Side-chain changes in a minibinder against Vibrio cholerae Blc

A loop phenylalanine, surrounded by side chains from all three helices of the starting binder, is the most distinctive residue of this site on Blc, an outer membrane lipoprotein of Vibrio cholerae serotype O1. None of these binders has been made or assayed, and all structures and binding effects are predictions.

Target sequence: CLGMPESVKPVSDFELNNYLGKWYEVARLDHSFERGLSQVTAEYRVRNDGGISVLNRGYSEEKGEWKEAEGKAYFVNGSTDGYLKVSFFGPFYGSYVVFELDRENYSYAFVSGPNTEYLWLLSRTPTVERGILDKFIEMSKERGFDTNRLIYVQQQ

Starting 70-residue minibinder: SLARVAFYRTAEIIMEILRELGLDDEAEELREEVESVMEEYPPDDEDGYEDKLEIMVEMFPIFMDEYAKQ

A model of the two together, with the target as the first chain:
């Protein structure tokens, strides 16, 4: 599959204006640049060039300090398809695929990266209802993610 | 600093790879990003350069995998 797990499909009728602003990372599959971070958030804003500004923040428990990463994102197939590419360093982009979304309030989103090693549960609130968490785990497992490796991010 | 040298040398290797693949625009963008990082971060900011190196090393393979599938 071209930049996403085979069973992952981007949501349709995506509305960027409703997705902008701050999101809490409630759960993740871990990577080196997020390892050991708590209170992880992502903030999305429109760029002057028509793309999306990405600001990720997290607190390093080991170092006792906040870390930030700035990136940029662009739609891959047009602005109504929940399929983006994101770079945090120079020309190197990875897929950012919204495969499930609270259509009514944009209060949660399930996000895949380019393969089954990259998975996030994002929410407008630091915690989510048990039902949303259960749905995230079930849908992710169905799509080949190893949900036993999920880290549930401390937000307080 | 050790992290700063590792960051710079890794980026140089990647720039050369990109140029050999004919990805000159990407190599120039990488060069500009490296310059920006070294202007922003003091030479002795080991943690800052380690963070940038980790991001670069994680993202470059993802980029290459996507490139190889085109």
């Amino acid at each position: 599959c071209l930049g996403m797990p085979e069973s992952v499909k981007p949501v349709s009728d995506f509305e960027l204006n409703n997705y902008l602003g701050k999101w809490y990372e409630v759960a993740r599959l871990d990577h080196s640049f997020e390892r050991g971070l708590s209170q992880v958030t992502a903030e999305y804003r429109v760029r002057n060039d028509g793309g999306i500004s990405v600001l990720n923040r997290g607190y390093s428990e080991e170092k006792g300090e906040w870390k930030e990463a700035e990136g940029k994102a662009y739609f891959v197939n047009g602005s109504t398809d929940g399929y983006l590419k994101v770079s945090f360093f120079g020309p190197f982009y990875g897929s950012y695929v919204v495969f499930e979304l609270d259509r009514e309030n944009y209060s949660y989103a399930f996000v895949s990266g380019p393969n089954t090693e990259y998975l996030w549960l994002l929410s407008r609130t630091p915690t989510v209802e048990r039902g949303i968490l259960d749905k995230f785990i079930e849908m992710s497992k169905e799509r080949g993610f190893d949900t036993n490796r999920l880290i549930y991010v401390q937000q307080q | 600093s050790l992290a700063r040298v590792a960051f710079y040398r890794t980026a140089e290797i990647i720039m050369e790879i990109l140029r050999e693949l004919g990805l000159d625009d990407e190599a120039e963008e990488l060069r500009e990003e490296v310059e920006s990082v070294m202007e922003e971060y003091p030479p002795d900011d080991e943690d800052g350069y380690e963070d940038k190196l980790e991001i670069m090393v994680e993202m470059f393979p993802i980029f290459m995998d996507e490139y190889a599938k085109q």

That residue, target Phe92, belongs to a nonpolar loop with Phe88, Phe89, Gly90 and Pro91. The binder's third helix also reaches target Ser32, Phe33, Pro114 and Tyr118, and a charged patch of Lys63, Glu65 and Lys67. Each variant is built from and compared with the incumbent, the best design so far. All changes are in the binder.

1. Glu33Ser/Glu35Gln alters helix 2, where Glu33 lies against target Phe89 and Gly90 and Glu35 has no lasting contact. The predicted effect on binding is neutral, and the starting design remains the incumbent. Ser33 still touches target Phe89 and hydrogen-bonds to the Gly90 backbone, suggesting that a small hydroxyl side chain can stand in for the long acid.

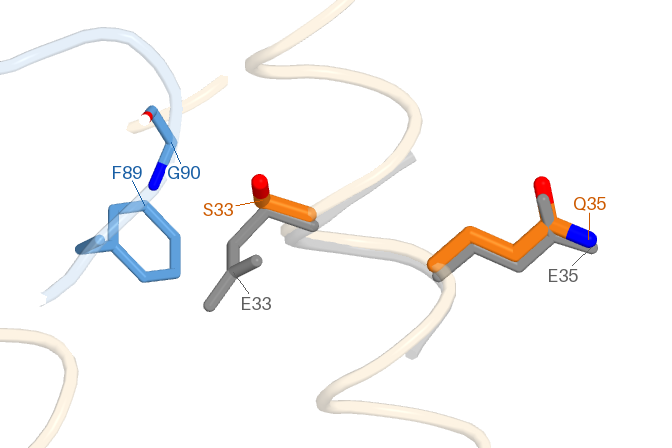
Glu33Ser/Glu35Gln near target Phe89 and Gly90, with old side chains gray, new ones orange and target residues blue. Dashes in these pictures mark polar contacts in a single prediction; the discussion ignores those that don't recur across predictions.

2. Asp47Trp/Lys69Leu changes both ends of helix 3. Asp47 forms a salt bridge with target Lys63 but sits near the like-charged Glu65, while Lys69 has no steady partner. The variant is classed as neutral in predicted affinity and is set aside. Trp47 rests against target Glu65, and Leu69 reaches target Gly3 and Pro114. The added packing may only offset the salt bridges lost at position 47 and between binder Asp51 and target Lys67.

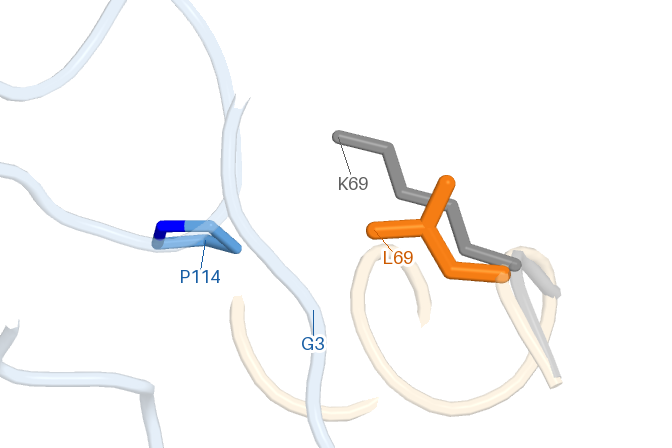
Lys69Leu with target Gly3 and Pro114, the old binder overlaid on the new pose.

3. Glu29Leu/Val37Tyr falls in helix 2. Glu29 pairs with target Lys72 and touches Gly90 and Pro91, while Val37 only grazes target Phe89. This binder is predicted to bind more weakly than the incumbent. Leu29 retains only target Pro91, and Tyr37 finds no stable contact. Losing the salt bridge may be the cost, although the bulky tyrosine could also be responsible.

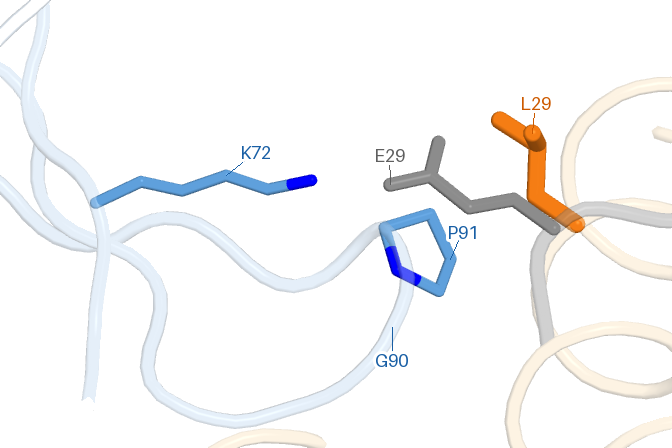
Glu29Leu with target Lys72, Gly90 and Pro91.

4. Glu54Thr/Glu66Asp shortens two helix 3 residues. Glu54 just brushes target Ser32 and Phe33, as Glu66 does target Leu2, Gly3, Ser95 and Pro114. The computed call is better, and this variant becomes the incumbent. Thr54 settles against target Ser32, while Asp66 touches target Leu2 and hydrogen-bonds to the Gly3 backbone. Binder Glu58 also gains packing with target Tyr118. Shorter, less flexible side chains may hold their contacts more readily, but neither change can be credited alone.

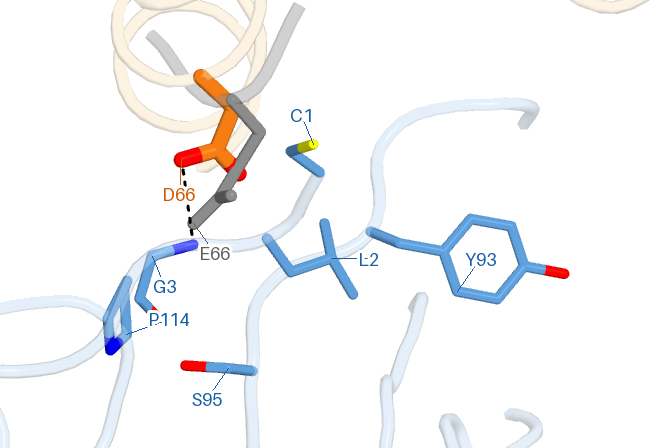
Glu66Asp with target Cys1, Leu2, Gly3, Tyr93, Ser95 and Pro114.

5. Met59Ile/Asp66Leu replaces the helix 3 methionine that lies among target Ser87, Phe88, Phe92 and Tyr93, and the aspartate at target Leu2 and Gly3. Placed in the incumbent, the pair shifts predicted binding sharply for the worse. The binder moves on the target, with Ile59 meeting target Phe33 and Phe92, and Leu66 meeting target Cys1, Pro114 and Tyr118. Binder Ile14 and Leu30 lose target Phe92 and Phe89, respectively. Branched isoleucine plausibly fits among the rings less well than flexible methionine, though its effect is not isolated.

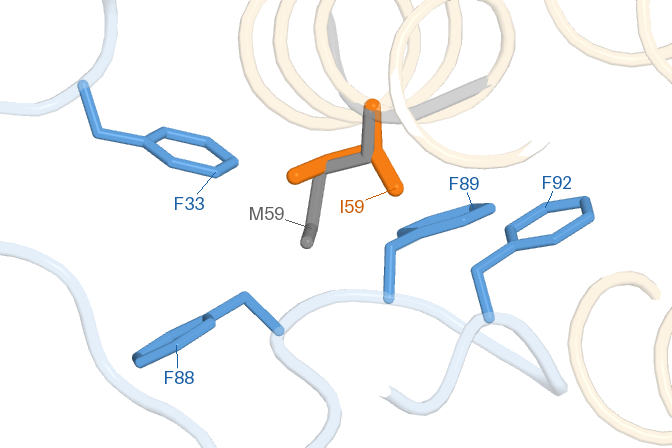
Met59Ile with target Phe33, Phe88, Phe89 and Phe92, the old binder overlaid on the new pose.

6. Glu33Arg/Thr54Asp reverses the charge beside target Phe89 and Gly90 and replaces the threonine touching target Ser32. The predicted effect on binding is strongly detrimental. Arg33 keeps the same loop partners, but Asp54 has no steady contact, and binder Asp47 loses its salt bridge to target Lys63. Aspartate lacks threonine's methyl group and adds charge to an acidic helix, which may matter alongside any cost of the arginine.

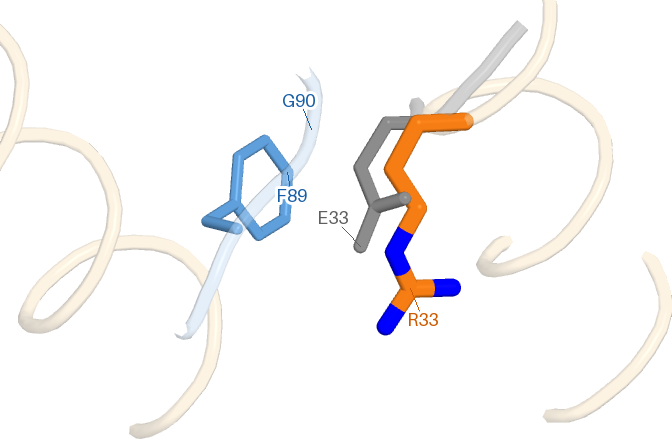
Glu33Arg with target Phe89 and Gly90.

7. Ile14Leu/Glu33Ser changes the helix 1 isoleucine touching target Phe92 and the glutamate at target Phe89 and Gly90. The prediction classes it as probably affinity-reducing, and it is not kept. Leu14 still meets target Phe92, while Ser33 touches only target Phe89, without the backbone hydrogen bond of variant 1. Binder Lys52, Glu58 and Met59 each lose some packing, so a diffuse loosening is a possible cause.

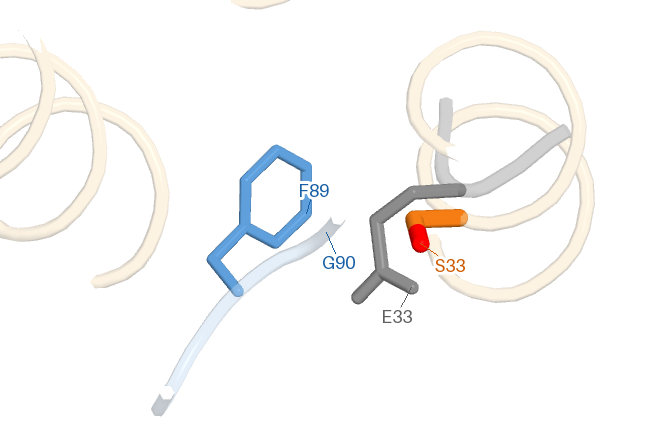
Glu33Ser with target Phe89 and Gly90.

8. Glu33Arg/Thr54Glu again replaces the glutamate at target Phe89 and Gly90 and the threonine at target Ser32. This binder is expected to bind more weakly than the incumbent. Arg33 keeps the loop contacts and Glu54 forms a salt bridge with target Lys67, but binder Asp47 again parts from target Lys63. The setback is smaller than in variant 6, which differs only at position 54, perhaps because glutamate reaches a lysine that aspartate does not.

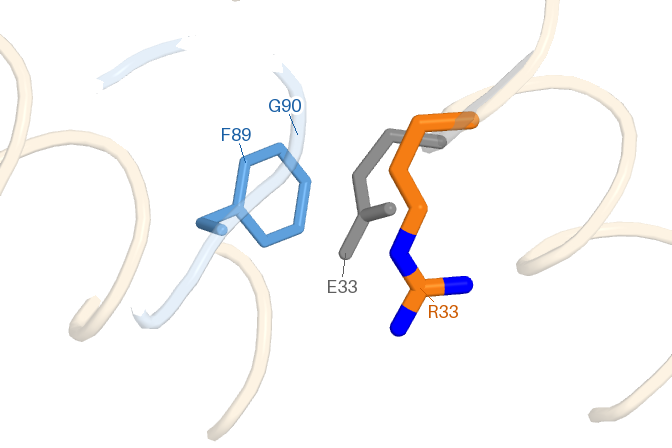
Glu33Arg beside target Phe89 and Gly90.

9. Glu33Ser/Asp47Ser removes two acids, one lying on target Phe89 and Gly90, the other paired with target Lys63 near Glu65. The computed call is no difference, so the incumbent stays. Ser33 keeps target Phe89, and Ser47 hydrogen-bonds to target Glu65 and Lys67. At this mixed-charge patch, new hydrogen bonds and reduced repulsion may balance the lost salt bridge.

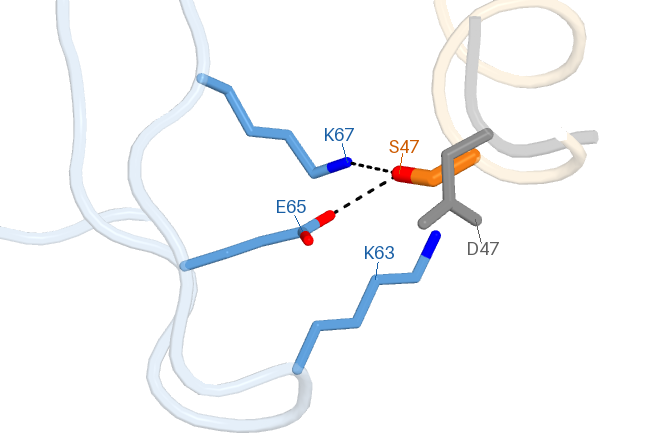
Asp47Ser with target Lys63, Glu65 and Lys67.

10. Gly48Ala/Pro61Asp changes two helix 3 residues with no lasting target contact. Placed in the incumbent, the pair shifts predicted binding favorably, and both changes are carried forward. Neither new residue engages the target, so direct contacts do not explain the gain, although binder Val37 and Asp51 now lean on target Phe89 and Lys67, respectively. Glycine and proline both tend to destabilize helices, and replacing them may steady this one.

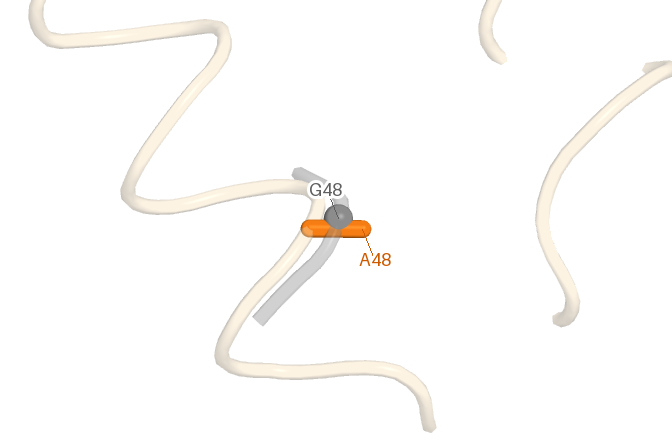
Gly48Ala, with no target residue close enough to draw.

11. Ala11Gly/Lys52Gln alters a helix 1 alanine with no steady partner and a helix 3 lysine lying against target Phe89. The predicted effect on binding is neutral, and neither change is kept. Gly11 stays out of contact and Gln52 still touches target Phe89, which suggests that the ring uses the side chain's carbon stem and has little need of its charge.

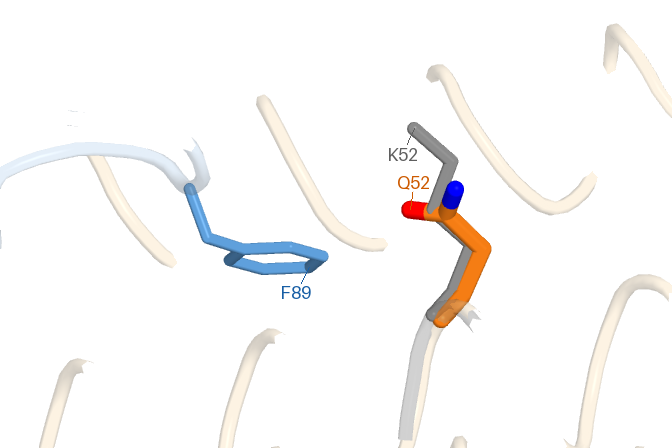
Lys52Gln with target Phe89.

12. Ile14Met/Glu33Thr replaces the isoleucine at target Phe92 and the glutamate at target Phe89 and Gly90. It is classed as slightly enhancing predicted affinity and becomes the incumbent. Met14 has no steady contact, while Thr33 touches target Phe89 and hydrogen-bonds to the Gly90 backbone. Threonine offers a methyl for the ring and a hydroxyl for the backbone, a plausible fit, though its share is unknown. Losses elsewhere, including binder Glu29's salt bridge to target Lys72, may limit the gain.

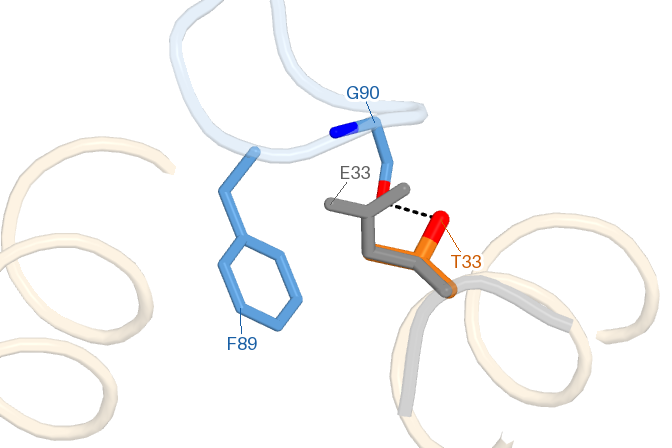
Glu33Thr with target Phe89 and Gly90.

13. Phe60Leu/Asp66Gln changes helix 3, where Phe60 meets target Phe92 and Asp66 holds target Leu2 and the Gly3 backbone. This binder is predicted to bind more weakly than the incumbent. Leu60 still touches target Phe92, and Gln66 contacts target Cys1 and Leu2 while hydrogen-bonding to the backbones of Cys1, Gly3 and Tyr93. These richer contacts do not explain the decline. Losing the aromatic ring, or immobilizing a longer side chain, may outweigh them.

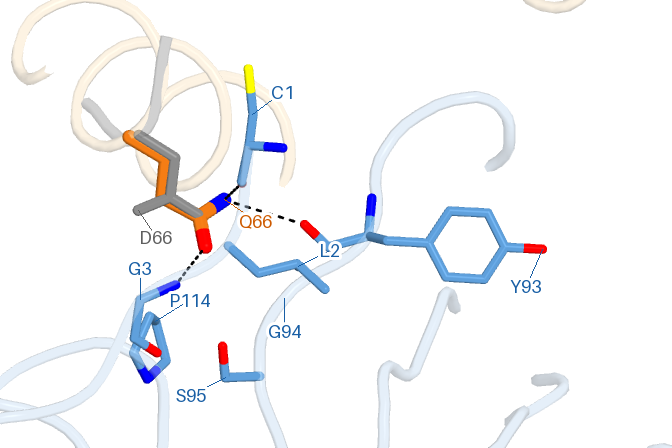
Asp66Gln with target Cys1, Leu2, Gly3, Tyr93, Gly94, Ser95 and Pro114.

14. Phe7Trp/Asp66Leu enlarges the helix 1 ring touching target Phe89 and replaces the aspartate at target Leu2 and Gly3. The computed call is no difference, and the incumbent stands. Trp7 keeps target Phe89, while Leu66 lies against target Leu2 and Pro114, perhaps making up for the lost hydrogen bond with nonpolar contact. Leucine's tolerance here points toward Met59Ile as the likelier problem in variant 5, although the backgrounds differ.

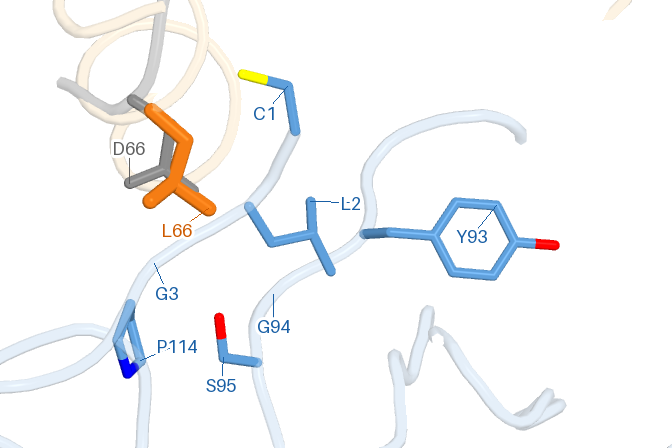
Asp66Leu with target Cys1, Leu2, Gly3, Tyr93, Gly94, Ser95 and Pro114.

The best design overall is variant 12, which carries Ile14Met/Glu33Thr/Gly48Ala/Glu54Thr/Pro61Asp/Glu66Asp. It is predicted to bind far better than the starting design, and its interface is modelled with confidence.

Final sequence: SLARVAFYRTAEIMMEILRELGLDDEAEELRETVESVMEEYPPDDEDAYEDKLTIMVEMFDIFMDDYAKQ

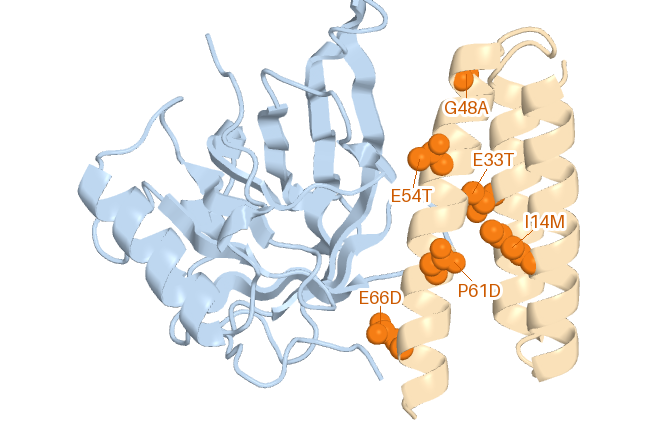
The final complex, with the target pale blue, the binder pale orange and side chains that differ from the start as orange spheres.

The predictions favor a nonpolar cradle for the target's aromatic loop. Binder Phe7, Leu30, Val34 and Met56 cover target Phe89, while binder Leu18, Leu30, Met59, Phe60 and Phe63 surround target Phe92. Binder Ile55 extends this surface to target Phe33 and Phe88, and binder Ile62 to target Pro114 and Tyr118.

Around that core, the favored design has short polar side chains, namely threonine at 33 and 54 and aspartate at 66, where leucine also appears tolerable. Binder Glu58 hydrogen-bonds to target His31, Ser32 and Tyr118, and binder acids at 47, 50 and 51 pair with target Lys63 and Lys67, though serine seems acceptable at 47. The predictions also favor a third helix rid of its glycine and proline.

They disfavor variants with isoleucine at 59, arginine at 33 together with an acid at 54, Glu29Leu/Val37Tyr, Phe60Leu/Asp66Gln and probably Ile14Leu/Glu33Ser. Because the changes come in pairs, preferences at single positions remain inferences.